Antibody mutations against a DUF2007 domain-containing protein from Thermoplasmata

Target sequence: MVYAIFRIEPSNAAKINDVLKDELANRQSVLTRDAGSLGMDGNALYFKVEGSEQGVERAAEILKENGGGVKMPESEAAAINRKIIEEEENAADGMGMIFG

Starting antibody Fv, numbered sequentially along each chain: VH: DVQLQESGPSLVKPSQTLSLTCSVTGDSIADNAWSWIRKFPGNRLEYMGYVYDEERYFYNPSLKSRISITRDTSKNQYYLDLNSVTTEDTATYYCANHNLDYWGQGTLVTVSA VL: DIVLTQSPATLSVTPGNSVSLSCRASQSIMAYLHWYQQKSHESPRLLIKYTDILESGIPSRFSGSGSGTDFTLSINSVETEDFGMYFCQQSYQTPKTFGGGTKLEIK

Here is the predicted structure of the unmutated complex.
């Protein structure tokens, strides 16, 4: 199981819908967070797709083709993913690592 | 086609552990997360949690001290254990995949003395 | 936890007429709202995912709309097979939560 995180400018938020309409990509685990909810500067959206390699790649293809967002490099994606996990753990008060 | 089927006892006494099995066919459980949901009398649905592996899982805080969700990839099954049940745990229990687009048929578990 | 409030609790309709079911979230959930149908003695059946995306195999008389906190499931020209319970469910924040349901029944 793999994940990718995409940086989405707010003006392109509607282009996430092309991912949500795709039957392969929409079977993956997806979430969107704004920069503020993650304790970050700016107003960008962060879109996480997690699941099969094929499903995550499909999401990346759609966002590249529609110009909706840019796949974040591995180190930046890992940093954003840690913030997402921390946010979910605080909200859920769960006992294990959260799977998105 | 992915299919899920719950199995286990239909009657459990208070203070005992409720143990259920979900058998999955048509796909391997190893590469996905798998959920338990219950529906109380009166049509209230509660998401109980999921398991992916020993490190990645979630238990609803309302149940966190009583619930365990585990899996056996060699049998293609995953399990619910709910400790110290009371009559308030009487519900229909469903297994489902992570995104809740595939559900089992449900099994009614009654907790009664 | 995010609370989903469905209204009305019961909706009586004559077959052939159209209806709208409401789901309101206690905070913004963006588009992460899904709709299920559950008939007596059956498991929930996914109808609409991510607000307005029709699940494969679901009749086109079902549609969804809304965003943020206010969501609607619409059924155009209700058929007798449509009677039963309808639940909304959010996947924006853990734990996933469900609405209290709307019972659609024959008038």
């Amino acid at each position: 199981m793999v994940y990718a995180i995409f940086r989405i400018e707010p003006s392109n938020a509607a282009k996430i819908n092309d991912v949500l309409k795709d039957e392969l990509a929409n079977r993956q685990s997806v979430l969107t967070r704004d920069a503020g909810s993650l304790g970050m500067d700016g107003n960008a959206l962060y879109f996480k797709v997690e699941g099969s390699e094929q499903g995550v790649e499909r999401a990346a293809e759609i966002l590249k083709e529609n110009g909706g967002g840019v796949k974040m490099p591995e180190s930046e994606a890992a940093a954003i993913n840690r913030k997402i996990i921390e946010e979910e753990e605080n909200a859920a008060d769960g006992m294990g690592m959260i799977f998105g | 086609d992915v299919q899920l089927q719950e199995s286990g006892p239909s009657l459990v006494k208070p203070s005992q552990t409720l143990s259920l099995t979900c058998s999955v066919t048509g796909d391997s459980i190893a590469d996905n997360a798998w959920s338990w949901i219950r529906k109380f009398p009166g049509n209230r649905l509660e998401y109980m949690g999921y398991v992916y592996d020993e490190e990645r899982y979630f238990y609803n805080p309302s149940l966190k001290s009583r619930i365990s969700i585990t899996r056996d990839t060699s049998k293609n099954q995953y399990y619910l254990d709910l400790n110290s049940v009371t009559t308030e745990d009487t519900a229909t229990y469903y297994c489902a995949n992570h995104n809740l687009d595939y559900w089992g048929q449900g099994t009614l578990v009654t907790v009664s003395a | 936890d995010i609370v989903l409030t469905q209204s009305p609790a019961t909706l009586s309709v004559t077959p052939g007429n159209s209806v709208s079911l409401s789901c309101r979230a206690s905070q913004s959930i963006m588009a992460y709202l899904h709709w299920y149908q559950q008939k007596s003695h059956e498991s929930p059946r996914l109808l609409i995912k991510y607000t307005d995306i029709l699940e494969s195999g679901i009749p086109s008389r079902f549609s969804g709309s809304g965003s943020g906190t206010d969501f609607t499931l619409s059924i155009n020209s209700v058929e007798t097979e449509d009677f039963g319970m309808y639940f909304c469910q959010q996947s924006y924040q853990t734990p996933k939560t469900f609405g209290g349901g709307t019972k659609l029944e024959i008038k």

All structures and binding effects described here come from computation, not from experiment.

Round 1. VL Tyr32, in CDR-L1, lies against target Val30, Leu31 and Thr32 and hydrogen-bonds to the Thr32 side chain and backbone. What does mutating Tyr32 to Phe do? Result: Predicted binding is reduced, so the starting design remains the parent. Phe keeps the Leu31 and Thr32 contacts but loses Val30 and the hydrogen bonds, suggesting that the hydroxyl anchors the ring on this target strand.

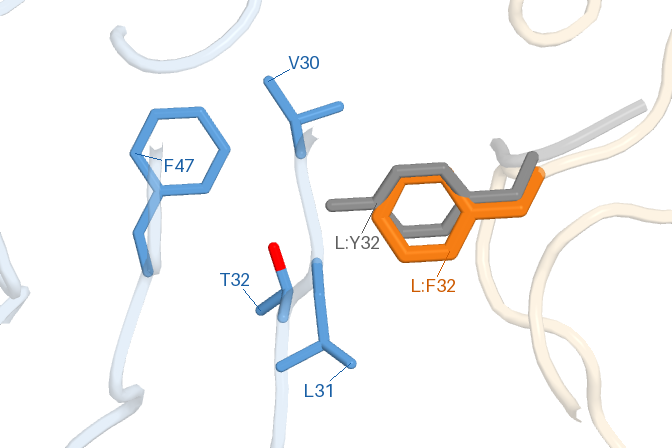
VL Tyr32 to Phe beside target Val30, Leu31 and Thr32, with the old side chain gray, the new one orange and target residues blue. Dashes in these pictures mark polar contacts in a single prediction; the text follows the consensus of the predictions, so the two can differ.

Round 2. VL Tyr50, in CDR-L2, rests on target Leu20 and Val30. How does Tyr50 to Phe compare? Result: Predicted binding is essentially unchanged, and the parent stays. Phe reaches both hydrophobic residues, so the hydroxyl appears dispensable here.

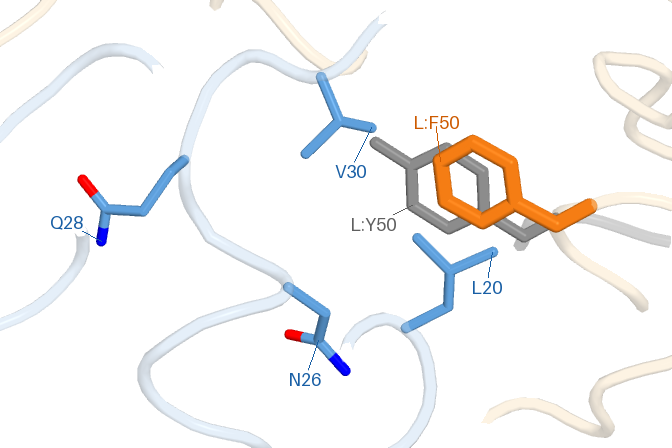
VL Tyr50 to Phe, with target Leu20, Asn26 and Val30.

Round 3. VH Phe58, in CDR-H2, contacts target Ala92, Gly94 and Ile98. What follows from Phe58 to Glu? Result: The variant is expected to be a weaker binder and is set aside. Glu gives up those contacts and sits near target Glu88, probably trading nonpolar packing for charge repulsion.

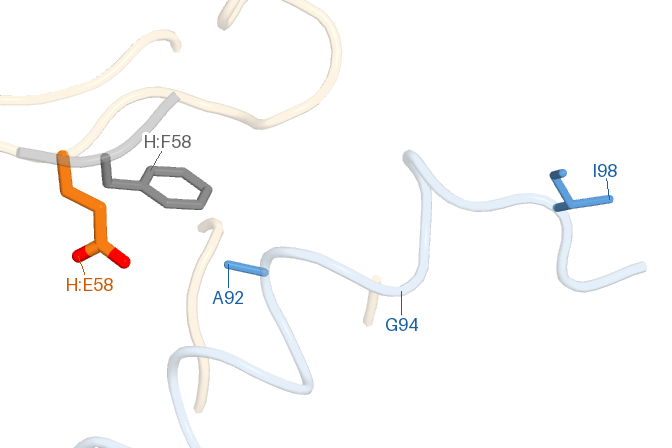
VH Phe58 to Glu, with target Ala92, Gly94 and Ile98.

Round 4. VH Arg56, in CDR-H2, only grazes target Met97. What is the effect of Arg56 to Ile? Result: The mutation is computed to be unfavorable, and Arg stays. Ile settles against Met97, but elsewhere VH Asn99 and Asp101 lose their bonds to target Arg27, and VL Lys49 its hydrogen bond to target Asn26. These losses may outweigh the local gain.

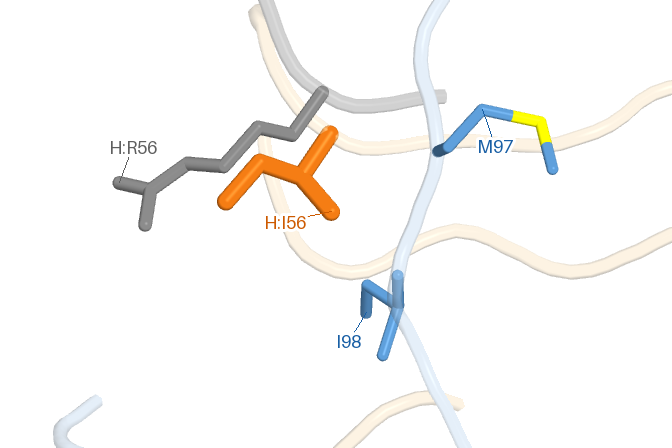
VH Arg56 to Ile, with target Met97 and Ile98.

Round 5. In CDR-H3, VH His98 touches target Phe99 and hydrogen-bonds to the Gly100 backbone, while VH Asp101 forms a salt bridge with target Arg27. What happens with His98 to Asn plus Asp101 to Thr? Result: The pair is expected to reduce affinity greatly and is dropped. The variant cannot be placed reliably on the target, so its contacts are unknown, and neither mutation can be singled out.

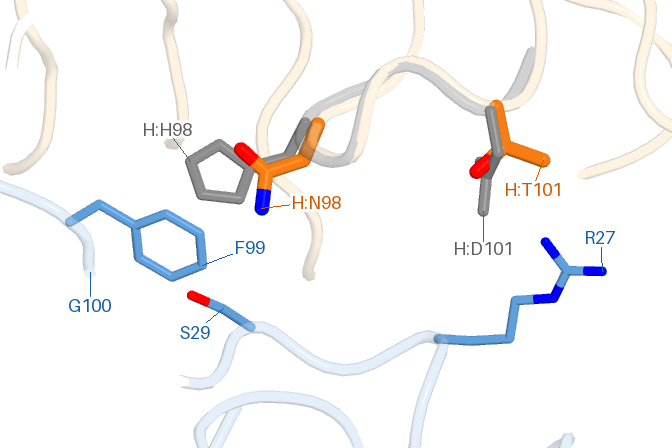
VH His98 to Asn and Asp101 to Thr, overlaid on the parent's pose, with target Arg27, Phe99 and Gly100.

Round 6. The parent retains the salt bridge from VH Asp101 to target Arg27. How does Asp101 to Val fare alone? Result: It is predicted to bind more weakly, so Asp stays. Val makes no lasting target contact, and the loss of a negative partner for Arg27 is the likely cost.

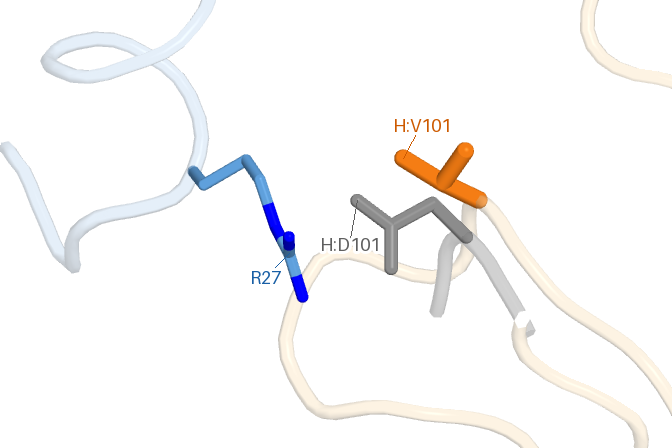
VH Asp101 to Val, with target Arg27.

Round 7. VH Tyr50, in CDR-H2, leans on target Phe99 and hydrogen-bonds to its backbone. What does Tyr50 to Phe do on this chain? Result: Predicted binding is about the same, and the parent is kept. Phe has no persistent target contact, while VH Tyr52 gains a hydrogen bond to the target Met1 backbone. Either that compensates, or this hold on the target's C-terminal tail contributes little.

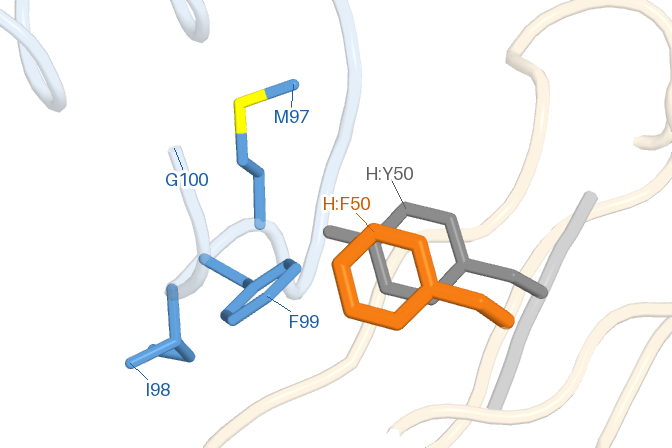
VH Tyr50 to Phe, with target Phe99 and its neighbors.

Round 8. VL Ile53, in CDR-L2, touches target Leu20 and Lys21, and VL Gln93, in CDR-L3, touches target Ala91. What comes of Ile53 to Leu with Gln93 to Trp? Result: The combination is computed to be unfavorable and is not kept. Leu retains only Lys21, and Trp merely brushes target Arg33. Poorer packing at either site could be responsible, despite a new salt bridge from VH Arg56 to target Glu50.

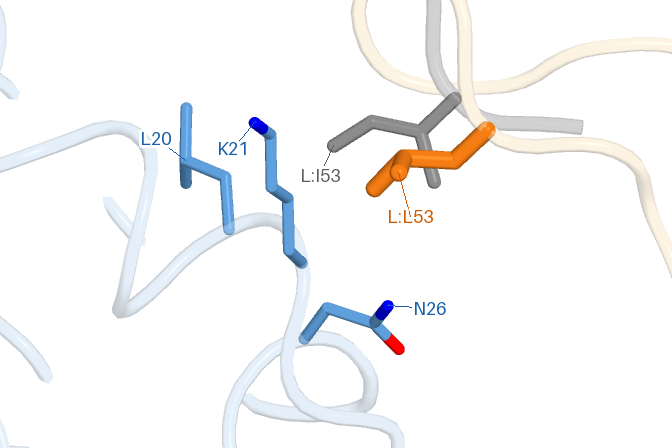
VL Ile53 to Leu, with target Leu20 and Lys21.

Round 9. In CDR-H2, VH Tyr52 contacts target Met1. VH Tyr57 lies against target Met95 and Gly96 and hydrogen-bonds to the Met95 and Met97 backbones. What if Tyr52 to Phe and Tyr57 to Phe are combined? Result: Predicted binding is roughly unchanged, and the parent stands. Phe52 still meets Met1, but Phe57 no longer engages the target, hinting that these tail contacts are expendable.

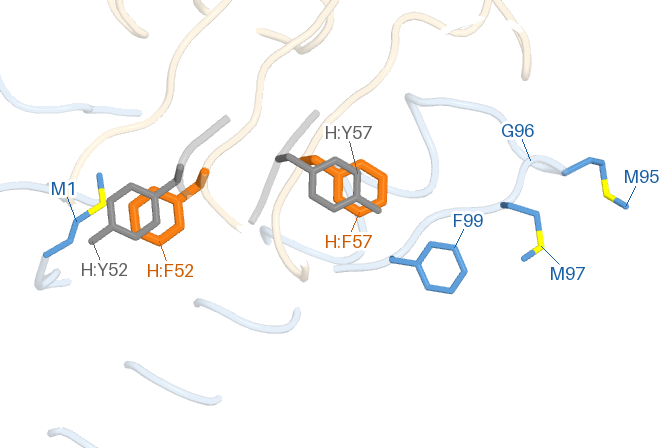
VH Tyr52 to Phe and Tyr57 to Phe, with target Met1, Met95, Gly96 and Met97.

Round 10. VH Tyr57 holds target Met95 through Met97 in the parent, while VL Leu33, in CDR-L1, has no regular target contact. How do Tyr57 to Lys and Leu33 to Phe fare together? Result: The variant is expected to be a stronger binder and becomes the parent. Neither new residue contacts the target consistently, but VH Arg56 gains a salt bridge to target Glu50 and VL Tyr50 gains contact with target Asn26. The benefit may be indirect and cannot be assigned to either mutation.

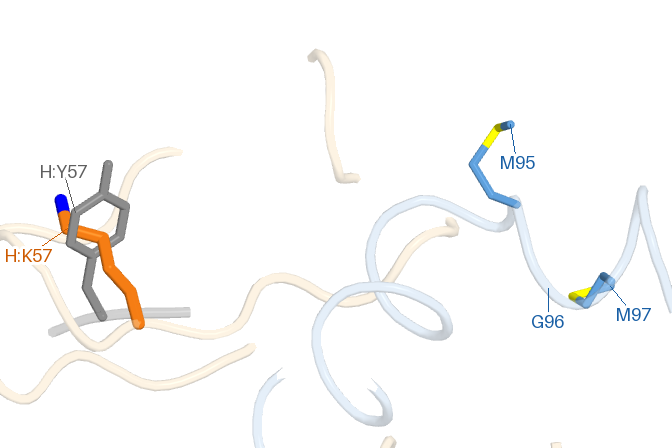
VH Tyr57 to Lys, with target Met95, Gly96 and Met97.

Round 11. VH Asn32, in CDR-H1, has no stable contact with the target. What does Asn32 to Glu do? Result: Predicted binding is reduced, and Asn stays. Glu only skims target Met1, and VH Phe58 loses touch with target Ala92. The contacts offer no clear explanation.

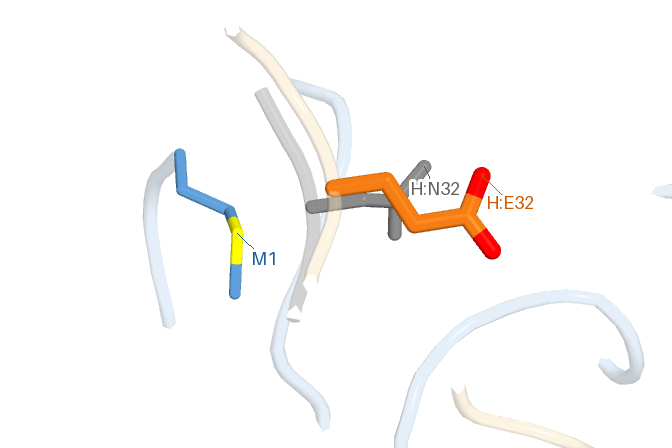
VH Asn32 to Glu, with target Met1.

Round 12. VH Asn99, in CDR-H3, hydrogen-bonds to the backbone of target Arg27 and Gln28. What follows from Asn99 to Thr? Result: The variant is predicted to bind far more weakly and is discarded. Thr scarcely reaches either residue, and the bridge from VH Arg56 to target Glu50 disappears. The short, branched side chain probably cannot place a polar group where the amide sits.

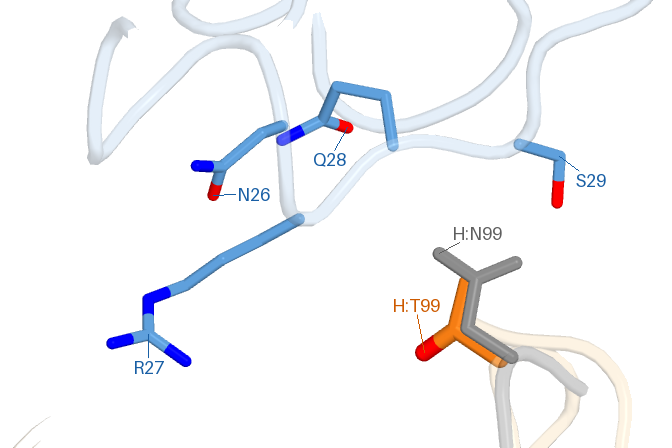
VH Asn99 to Thr, with target Arg27 and Gln28.

Round 13. VL Tyr50 now covers target Leu20, Asn26 and Val30. What is the effect of Tyr50 to Asn? Result: The mutation is expected to reduce affinity sharply, so Tyr stays. Asn touches Leu20 and hydrogen-bonds to its backbone but loses Asn26 and Val30. A small polar group seems a poor substitute for a broad ring on this largely hydrophobic patch.

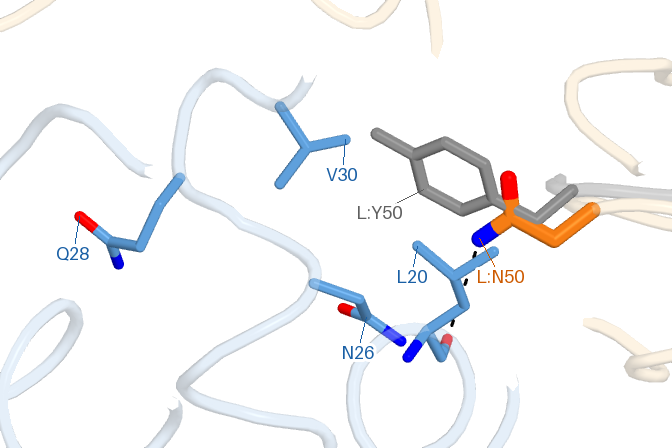
VL Tyr50 to Asn, with target Leu20, Asn26 and Val30.

Round 14. VH Tyr52 touches target Met1. The framework residue VL Lys49, close to target Arg27, forms a salt bridge with target Glu23 and both contacts and hydrogen-bonds to Asn26. What happens with Tyr52 to Glu plus Lys49 to Gln? Result: The variant is expected to be a much weaker binder and is dropped. The antibody shifts on the target, Glu52 keeps Met1 but sits near target Glu50, and Gln49 only grazes Asn26 and Arg27. The new repulsion, the lost bonds or both could be responsible.

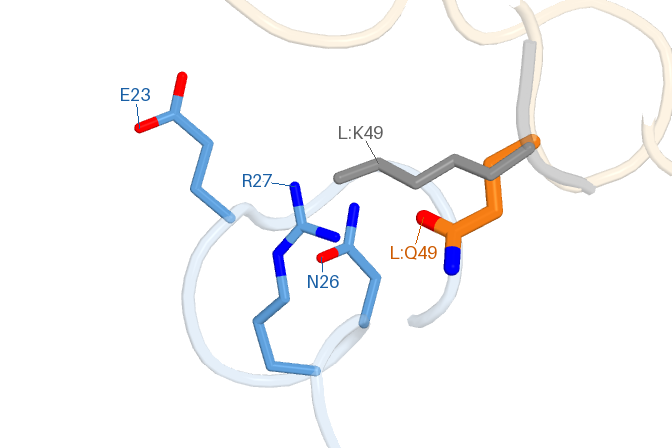
VL Lys49 to Gln, with target Glu23, Asn26 and Arg27.

Round 15. VH Asn99 still bonds to the backbone of target Arg27 and Gln28. How does Asn99 to His compare? Result: Predicted binding is reduced, and the parent stays. His preserves both hydrogen bonds and presses against Arg27, but VL Glu55 loses its salt bridge to that residue. Keeping the bonds may explain why His costs less than Thr, while its bulk may disturb the neighbors.

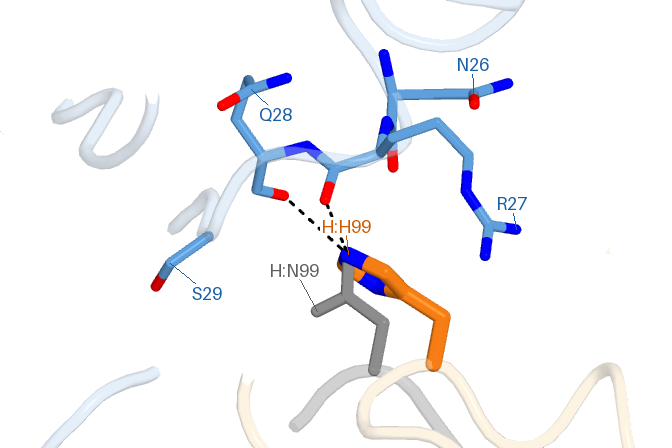
VH Asn99 to His, with target Arg27 and Gln28.

Round 16. VL Glu55, in CDR-L2, forms a salt bridge with target Arg27 and lies near the like-charged target Glu23. What does Glu55 to Gln do? Result: The mutation is computed to be unfavorable, so Glu stays. Gln has no lasting target contact, and the bridges from VH Asp101 to Arg27 and VL Lys49 to Glu23 also vanish. The charge appears to support a network worth more than any repulsion it brings.

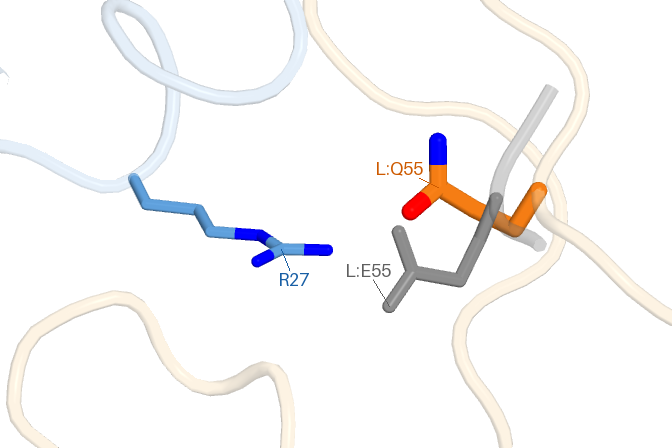
VL Glu55 to Gln, with target Arg27.

Round 17. In the current parent, VL Ile53 contacts only target Lys21. What comes of Ile53 to Val? Result: The mutation is expected to enhance affinity, and the variant becomes the parent. Val keeps the Lys21 contact and adds none, so the contacts do not explain the gain. A smaller branched side chain may simply fit better against this helix.

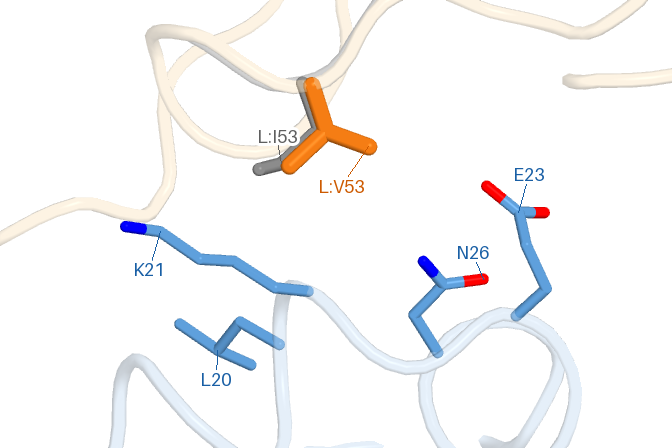
VL Ile53 to Val, with target Leu20 and Lys21.

Round 18. VL Tyr50 continues to span target Leu20, Asn26 and Val30. How does Tyr50 to Leu fare? Result: The variant is predicted to bind much more weakly and is not kept. Leu reaches only Leu20, the antibody shifts, and VL Lys49 loses its salt bridge to target Glu23. Taken with Phe and Asn, this suggests that the site needs an aromatic ring's shape as well as its hydrophobicity.

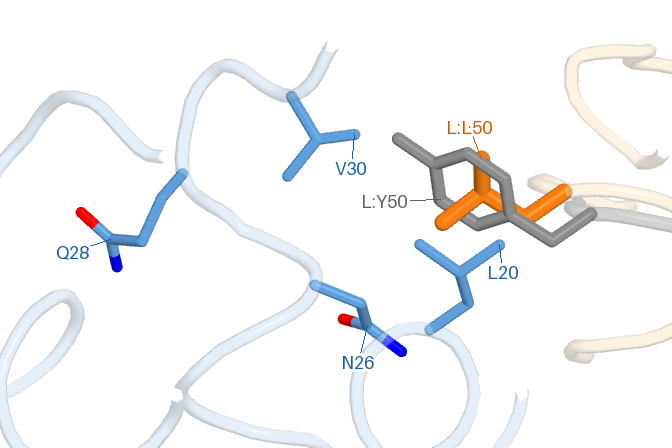
VL Tyr50 to Leu, with target Leu20, Asn26 and Val30.

The best design is the round 17 parent, carrying VH Tyr57 to Lys, VL Leu33 to Phe and VL Ile53 to Val. It is predicted to bind far more tightly than the starting design, and its interface is modelled with confidence.

Final sequence: VH: DVQLQESGPSLVKPSQTLSLTCSVTGDSIADNAWSWIRKFPGNRLEYMGYVYDEERKFYNPSLKSRISITRDTSKNQYYLDLNSVTTEDTATYYCANHNLDYWGQGTLVTVSA VL: DIVLTQSPATLSVTPGNSVSLSCRASQSIMAYFHWYQQKSHESPRLLIKYTDVLESGIPSRFSGSGSGTDFTLSINSVETEDFGMYFCQQSYQTPKTFGGGTKLEIK

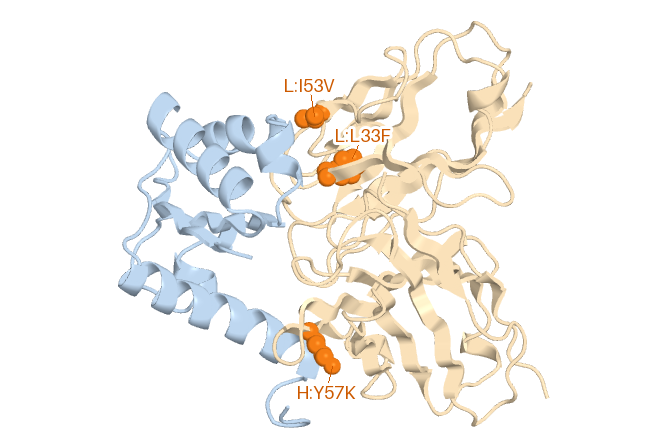
The whole final complex, with the target pale blue, the antibody pale orange and side chains that differ from the start as orange spheres.

The predictions favor a binder centered on the target stretch from Leu20 to Thr32. They call for an aromatic ring at VL position 50 over target Leu20 and Val30, and for Tyr at VL position 32, where the hydroxyl can bond to target Thr32. Target Arg27 is best met by the acidic VH Asp101 and VL Glu55, with the compact amide of VH Asn99 bonding to the Arg27 and Gln28 backbone. VL Lys49 complements target Glu23 and Asn26, although it was never changed alone. Beside target Lys21, Val is preferred to Ile at VL position 53.

Farther out, the predictions favor keeping VH Phe58 against target Ala92 and VH Arg56, which ends up paired with target Glu50. Contacts with the target's tail, Met95 to Gly100, seem optional and are absent from the final interface. The changes to avoid are neutralizing the partners of Arg27, replacing the VL Tyr50 ring with a nonaromatic side chain, swapping VH Asn99 for a branched or bulkier residue, and placing an acid near target Glu88 or, less certainly, Glu50.